# A nanobody against a VRR-NUC domain-containing protein

Target sequence: MREKVVEQKLVSEVKKRGGICPKWVSPSFGGVPDRLVFLPKGKFGMVEVKAPGGKPRLLQVTRHKMFDGLGFKVHVLDSIEKIGEVLDAIETT

Starting nanobody: QVQLQESGGGSVQAGGSLTLSCAASGYTFITVLSGWFRQAPGKENEGVAAIMAAGGKPTYADSVKGRFTISRDNAKDTVYLRMNSLKPEDTAIYYCASLDLERDEETVYEYWGQGTQVTVSS

Modelled complex:
């Protein structure tokens, strides 16, 4: 399954839950997650979308650790089937 | 394009206090998250504190909890980091960063300041 198909489905599922799922662009710093997820009632998450079996690059791992240190979880999403559990996890934060 | 400028860095003795400011200027988007990060010599960049514009509790690294306070003045587009009870291990270059949502809600841009040095001597 291609990464773009998973990303497109994520965006639509976020919208169905009343949220927005903007693309994260970093002109000054690489290795950011692909998407931010904003859901109703101030729920917020960071999502790295990748092809099945793909591994984060070294720069992405460093960026994930920075956010983990602040208590922000970066969710790694590699299939359409996992979207529901990722969004459920973001809603319970 | 947003530009971030830190100020308020400097040298202080252990136990002292400093307040950093981060002023945003330029083409404006809606800021959704503001944060402070730091890099000590020979170490990786680490998160210090973050605050969401939509509300919610600020977050802090365990190493600064109870000593540092992040706040934001939306009218001035300025984020602050009040640092109390400073320790030599707080010595680092401090960077502010923002996540700004574009008006069409399709893209969030990440911006970083140039950094301000904080030096804490024992």
């Amino acid at each position: 399954m291609r990464e773009k198909v998973v990303e497109q489905k994520l965006v639509s599922e976020v919208k169905k839950r009343g949220g927005i799922c903007p693309k994260w662009v970093s002109p000054s710093f690489g290795g950011v997650p692909d998407r931010l997820v904003f859901l109703p009632k101030g729920k917020f998450g960071m999502v790295e979308v990748k092809a099945p079996g793909g591994k984060p690059r070294l720069l992405q791992v460093t960026r994930h650790k920075m956010f983990d240190g602040l208590g922000f979880k970066v969710h790694v999403l590699d299939s359409i089937e996992k979207i529901g559990e990722v969004l459920d996890a973001i809603e319970t934060t | 394009q947003v530009q971030l400028q830190e100020s308020g860095g400097g040298s202080v003795q252990a136990g002292g206090s400093l307040t950093l400011s981060c002023a945003a200027s330029g083409y404006t988007f809606i800021t959704v998250l503001s944060g402070w990060f730091r890099q000590a010599p020979g170490k990786e960049n680490e998160g210090v504190a973050a605050i969401m514009a939509a509300g919610g509790k600020p977050t802090y690294a365990d190493s600064v909890k109870g000593r540092f306070t992040i706040s934001r003045d939306n009218a001035k587009d300025t984020v602050y980091l009040r640092m109390n009870s400073l320790k030599p291990e707080d010595t680092a270059i401090y960077y502010c960063a923002s996540l700004d949502l574009e008006r069409d809600e399709e893209t969030v841009y990440e911006y970083w300041g140039q950094g301000t040095q904080v030096t804490v001597s024992s």

The site spans target strands bearing Trp24, Val25, Leu36, Phe38 and Phe44, helical residues including Arg63, Met66, Phe67 and Leu70, and neighbouring loops. Numbering is sequential along each chain, with no antibody scheme, and all substitutions are in the nanobody. The structures, and every judgement of how binding changes, are computed rather than measured.

## CDR contacts with the target's strands

With p.Val32Phe, p.Met52Tyr and p.Leu99Val, is predicted binding tighter, looser or the same? Much looser than for the starting design, which remains the current lead. In the lead, Val32 rests on target Phe38, Met52 on target Phe38 and Phe44, and Leu99 on target Trp24. The candidate cannot be placed reliably. Crowding by the new rings or lost packing at 99 could be responsible.

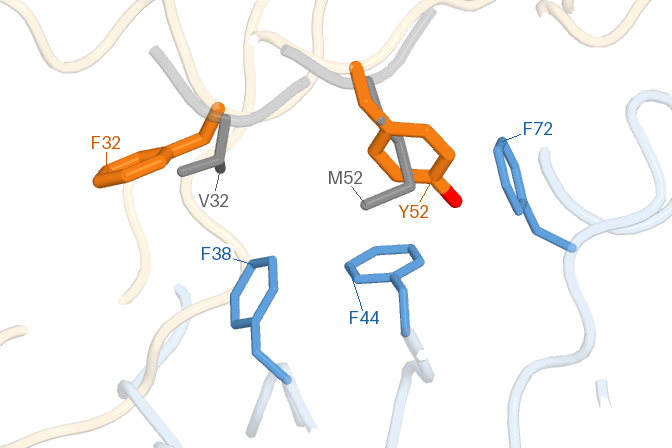
Substitutions p.Met52Tyr and p.Val32Phe, overlaid on the earlier pose near target Phe38, Phe44 and Phe72, with old side chains gray, new ones orange and target residues blue. These views use one predicted model apiece and draw its polar contacts as dashes; the text follows the consensus of the predictions, so the two can differ.

Does p.Leu99Ala bring stronger predicted binding than the current lead? No, it weakens greatly, and no dependable pose emerges. This lone substitution suggests that a methyl group is too short to replace leucine's nonpolar contact with target Trp24.

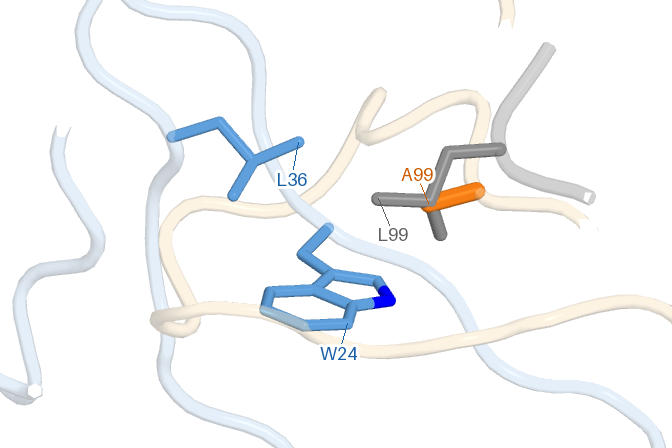
Substitution p.Leu99Ala, overlaid on the earlier pose near target Trp24 and Leu36.

Is complex formation favoured or disfavoured by p.Thr107Glu with p.Glu110Gln? Neither, in the model, so the lead stands. Glu107 lies against target Val25 as threonine does. Gln110 keeps the hydrogen bonds and packing with target Trp24 and Ser26, and the backbone bond to target Val25, but loses the salt bridge to target Arg63. That charge pair appears dispensable.

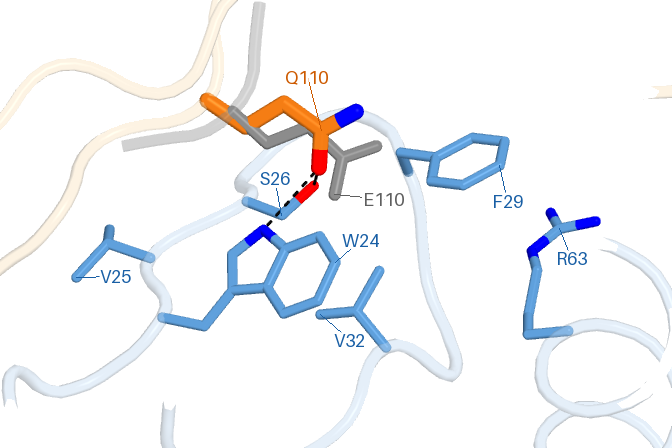
Substitution p.Glu110Gln among target Trp24, Val25, Ser26 and Arg63.

Should p.Val32Leu, p.Leu33Asn and p.Thr107Phe go into affinity maturation? No; together they are predicted to undermine binding severely. The lead's Val32 meets target Phe38, Leu33 grazes target Phe72, and Thr107 meets target Val25. Added bulk or a polar amide beside an aromatic ring might hurt, but the candidate has no reliable pose to show which.

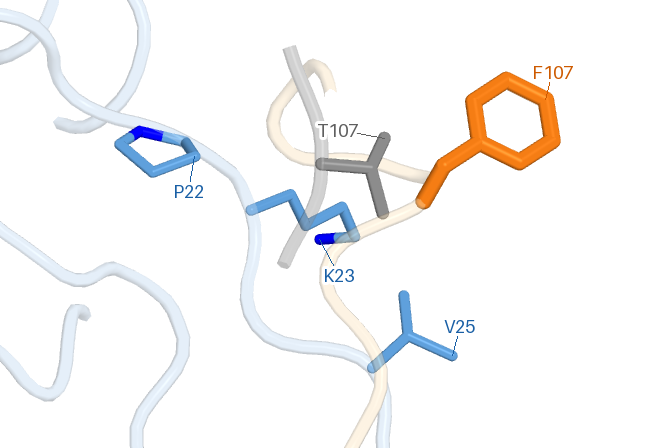
Substitution p.Thr107Phe, overlaid on the earlier pose near target Pro22, Lys23 and Val25.

How does modelled binding compare after p.Thr59Ser, p.Leu99Glu and p.Tyr109Asp? It is far looser, and the pose becomes uncertain. In the lead, Thr59 only brushes target Leu70 and Phe72, while Leu99 and Tyr109 cover target Trp24 and Val25. Carboxylates are costly to bury against such nonpolar groups, a plausible cause that this combination cannot confirm.

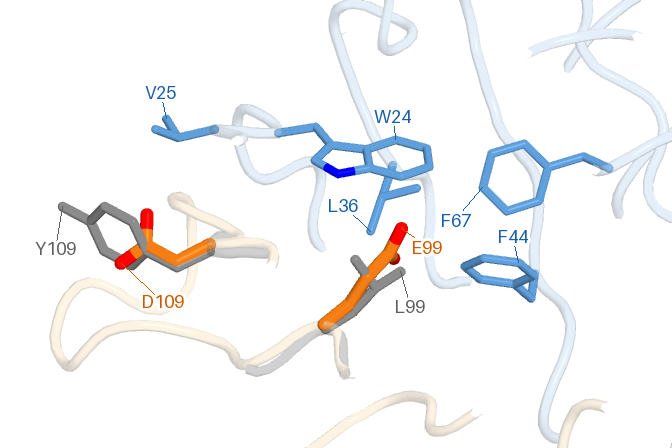
Substitutions p.Leu99Glu and p.Tyr109Asp, overlaid on the earlier pose near target Trp24, Val25 and Leu36.

## Around target Ile20 and Lys23

Is binding expected to be stronger with p.Glu105Asp? No; it roughly matches the current lead, which is retained. The shorter acid still touches target Ile20, so length seems to matter little here.

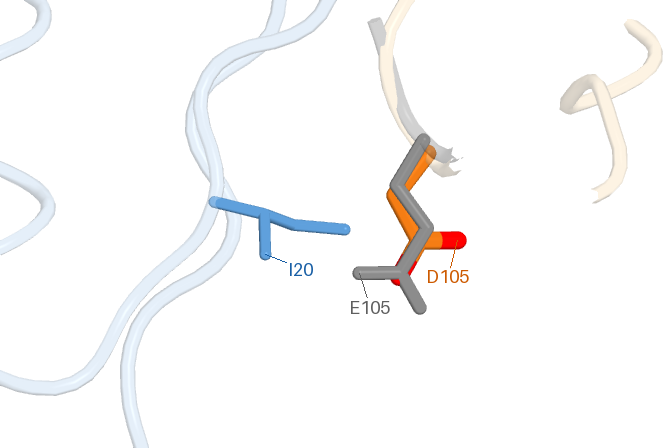
Substitution p.Glu105Asp beside target Ile20.

Does the model favour or disfavour the complex with p.Glu105Val? Neither, and the lead is unchanged. Valine gives up the contact with target Ile20, while binder Glu106 gains a salt bridge to target Lys15. Either these offset each other or neither matters much.

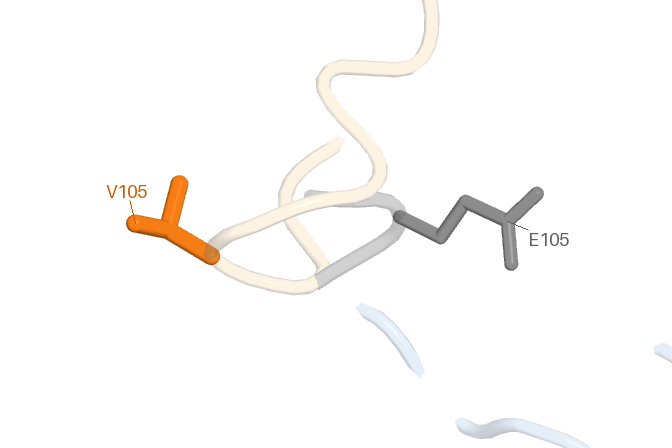
Substitution p.Glu105Val, with the earlier binder overlaid on the new pose and no target residue near enough to draw.

Do p.Val32Gly and p.Glu106Asp merit a place in the next design? No; predicted binding falls, and the placement is doubtful. Glycine removes the side chain that meets target Phe38 and adds flexibility. Glu106 bonds to target Lys23 through its backbone, which aspartate could in principle also do. The glycine is thus the likelier culprit, though it is not tested alone.

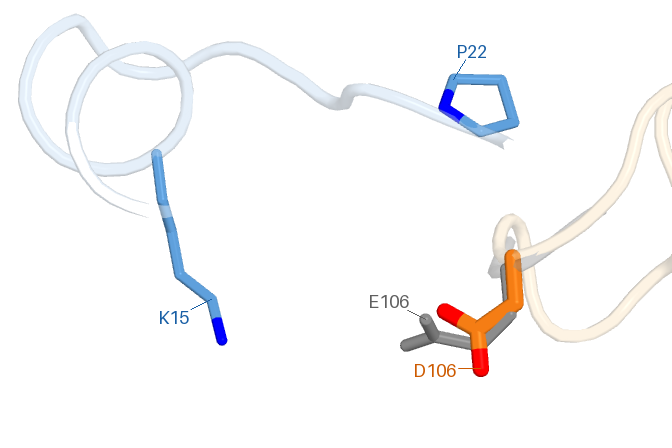
Substitution p.Glu106Asp near target Lys15 and Pro22.

## The target's aromatic surface

Tighter, looser or the same: what is predicted for p.Thr59Ile, p.Leu99Phe and p.Tyr109Trp? About the same, so none is carried forward. Ile59 turns a glancing touch on target Leu70 and Phe72 into packing. Phe99 keeps target Trp24 and adds Phe67, while Trp109 keeps target Val25 and adds Pro27. Binder Phe37 also reaches target Phe67, and binder Gly47 forms a backbone hydrogen bond with target Met66. Large nonpolar residues evidently fit, but extra contacts do not guarantee a gain.

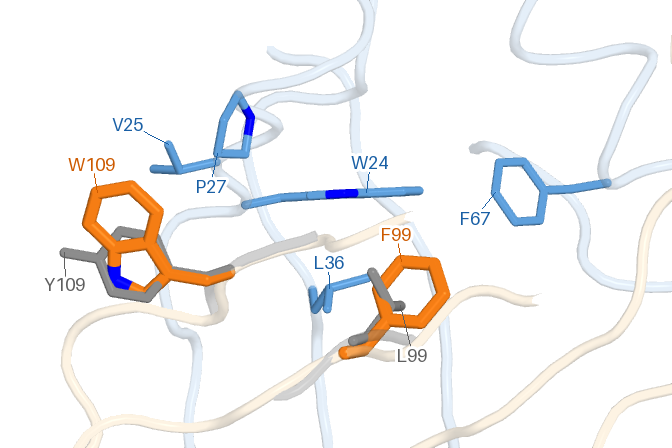
Substitutions p.Leu99Phe and p.Tyr109Trp among target Trp24, Val25, Pro27 and Phe67.

Do p.Leu33Phe and p.Leu101Glu strengthen computed binding? No, it weakens sharply, with no trustworthy pose. The lead's Leu33 sits just within reach of target Phe72, and Leu101 covers target Ile20 and Pro22. The ring may not fit, or the charge may spoil a nonpolar contact.

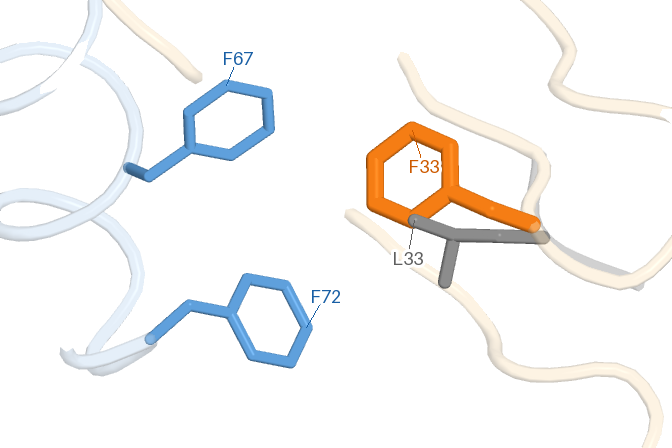
Substitution p.Leu33Phe, overlaid on the earlier pose near target Phe67 and Phe72.

Is association favoured or disfavoured by p.Leu33Ser alone? Strongly disfavoured, according to the model, which finds no convincing pose. Leucine's faint contact with target Phe72 hardly explains so large a loss. It may instead support the shape of CDR1, which would fit the poor showing of the asparagine and phenylalanine candidates too.

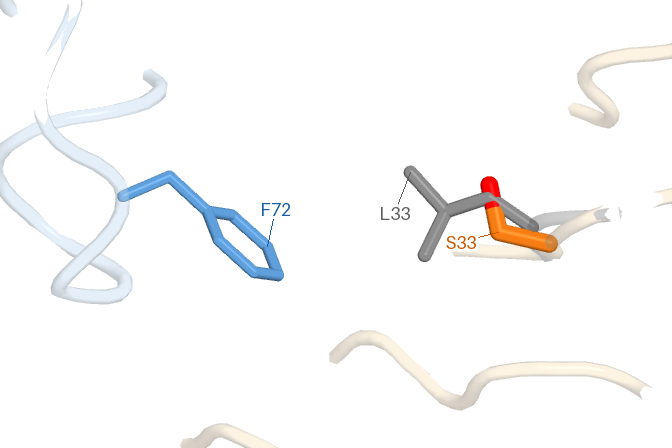
Substitution p.Leu33Ser, overlaid on the earlier pose near target Phe72.

Should p.Leu99Arg and p.Glu110Leu advance? No; they are expected to damage binding badly, and the pose is unresolved. Arginine puts a charge where leucine meets target Trp24. Leu110 cannot make glutamate's side-chain hydrogen bonds to target Trp24 and Ser26 or its salt bridge to target Arg63. Given the sensitivity of position 99, arginine could account for the loss, but the two effects are not separated.

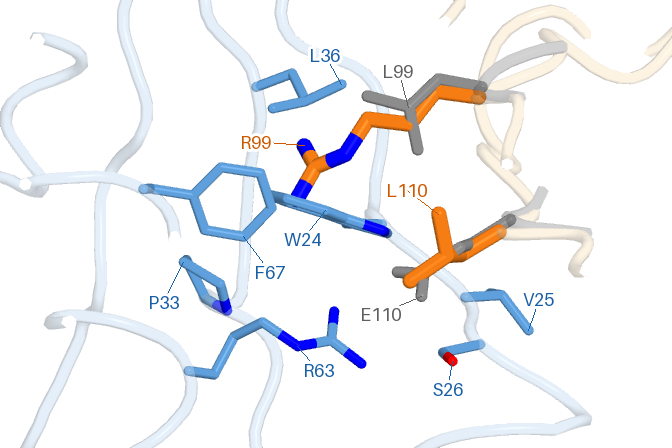
Substitutions p.Glu110Leu and p.Leu99Arg, overlaid on the earlier pose near target Trp24, Ser26, Leu36 and Arg63.

What is the verdict on p.Ala54Ile with p.Glu110Trp? Tighter predicted binding, and this candidate becomes the current lead. Trp110 gives up the side-chain hydrogen bonds and salt bridge. It keeps the packing on target Trp24 and Ser26 and the backbone bond to target Val25, and now reaches target Phe29 and Phe67. Binder Phe37, Glu44 and Leu99 gain contacts with target Phe67, Thr62 and Leu36 respectively, while binder Asn45 leaves target Met66. Position 54 makes no steady contact before or after. An indole filling an aromatic pocket is a plausible explanation, although neither substitution is isolated.

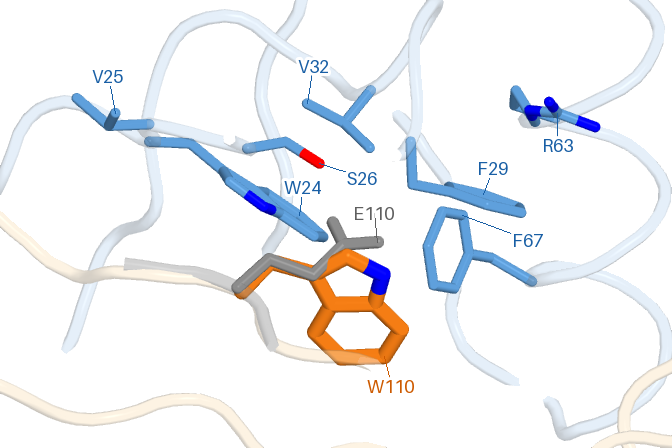
Substitution p.Glu110Trp among target Trp24, Ser26, Phe29, Arg63 and Phe67.

## The loops' edges and the CDR3 strand

Do p.Phe29Tyr, p.Ile30Arg and p.Gly55Asn bring stronger binding than the current lead? Yes, stronger binding is predicted, and all three join the lead. None of these positions touches the target steadily before or after, so contacts do not explain the gain. More polar side chains may simply suit these loop positions.

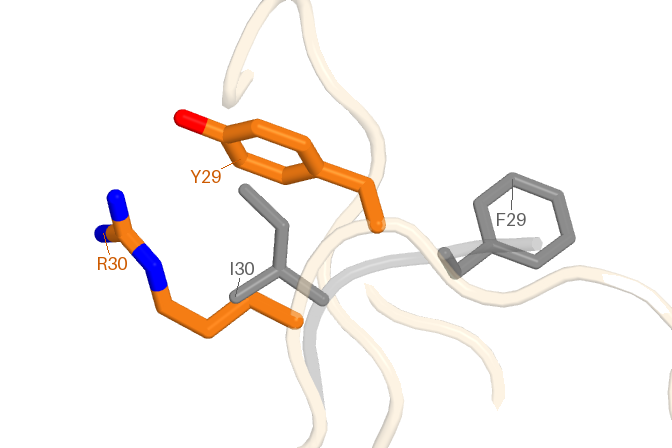
Substitutions p.Phe29Tyr and p.Ile30Arg, with no target residue near enough to draw.

Is complex formation helped or hindered by p.Glu105Tyr, p.Glu106Trp and p.Val108Gln? It is predicted to be greatly hindered, leaving no credible pose, and the lead stands. There, Glu105 touches target Ile20 and Glu106 pairs with the backbone of target Lys23. Val108 packs against target Pro22, Trp24 and Leu36 while bonding to the backbone of target Lys23 and Val25. Replacing this strand-favouring, nonpolar residue with glutamine could disrupt both roles, though the new aromatics may contribute.

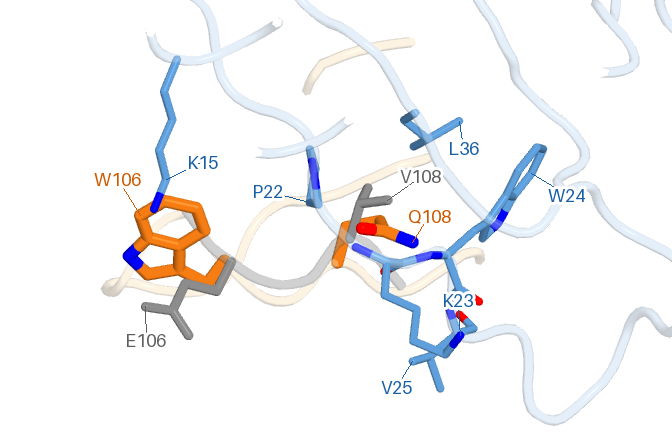
Substitutions p.Val108Gln and p.Glu106Trp, overlaid on the earlier pose near target Pro22, Lys23, Trp24, Val25 and Leu36.

Should p.Pro58Ile go into affinity maturation? Yes; it is predicted to boost binding and joins the lead. Neither residue at 58 contacts the target steadily, but its CDR2 neighbours gain contacts. Met52 reaches target Phe72, Ile54 settles on target Phe38, and Asn55 hydrogen-bonds to the backbone of target Gly42. Removing proline's backbone constraint may let the loop sit closer.

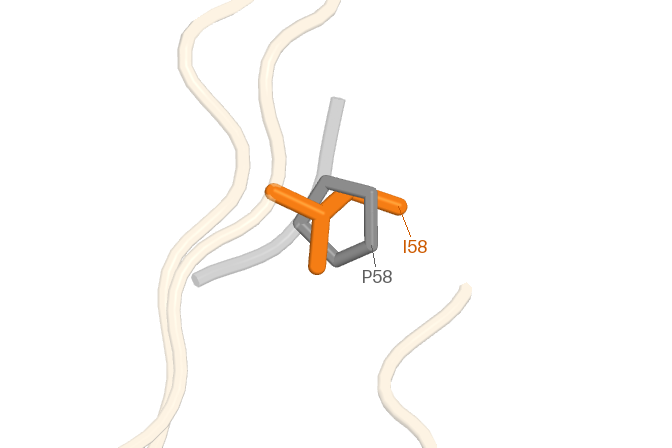
Substitution p.Pro58Ile, with no target residue near enough to draw.

## The whole interface

The best design carries p.Phe29Tyr, p.Ile30Arg, p.Ala54Ile, p.Gly55Asn, p.Pro58Ile and p.Glu110Trp. Its interface is modelled with confidence, and its predicted binding is far better than the starting nanobody's.

Final sequence: QVQLQESGGGSVQAGGSLTLSCAASGYTYRTVLSGWFRQAPGKENEGVAAIMAINGKITYADSVKGRFTISRDNAKDTVYLRMNSLKPEDTAIYYCASLDLERDEETVYWYWGQGTQVTVSS

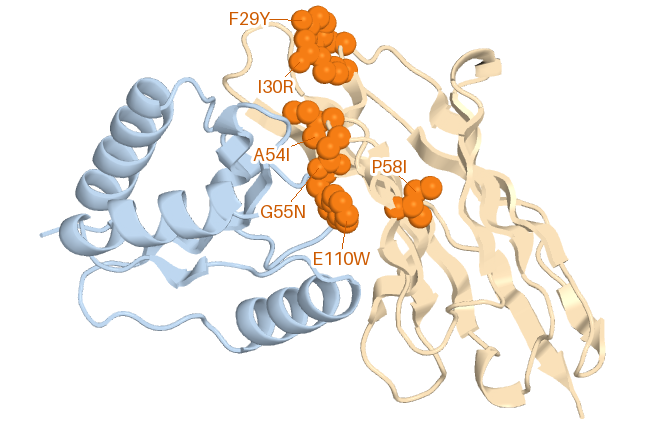
The final complex, with the target pale blue, the binder pale orange and side chains that differ from the start as orange spheres.

The predictions favour a CDR3 that pairs, through the backbone of binder residues 106, 108 and 110, with target Lys23 and Val25. Around that pairing they favour nonpolar side chains: leucine or a similarly large hydrophobe at 99 against target Trp24, leucine at 101, valine at 108, and tryptophan at 110 among target Trp24, Phe29 and Phe67. The salt bridge to target Arg63 seems unnecessary, and binder position 105 is permissive.

Across the rest of the site, they favour binder Val32, Met52 and Ile54 against target Phe38, Phe44 and Phe72, with framework Phe37 on the helix bearing target Met66, Phe67 and Leu70. Leucine is preferred at binder position 33, and isoleucine over proline at 58.

The clearest things to avoid are alanine at 99 and serine at 33, each predicted to be very harmful alone. Charges at 99, 101 or 109, glutamine at 108 and replacements for Val32 also look risky, though that evidence comes only from combined substitutions.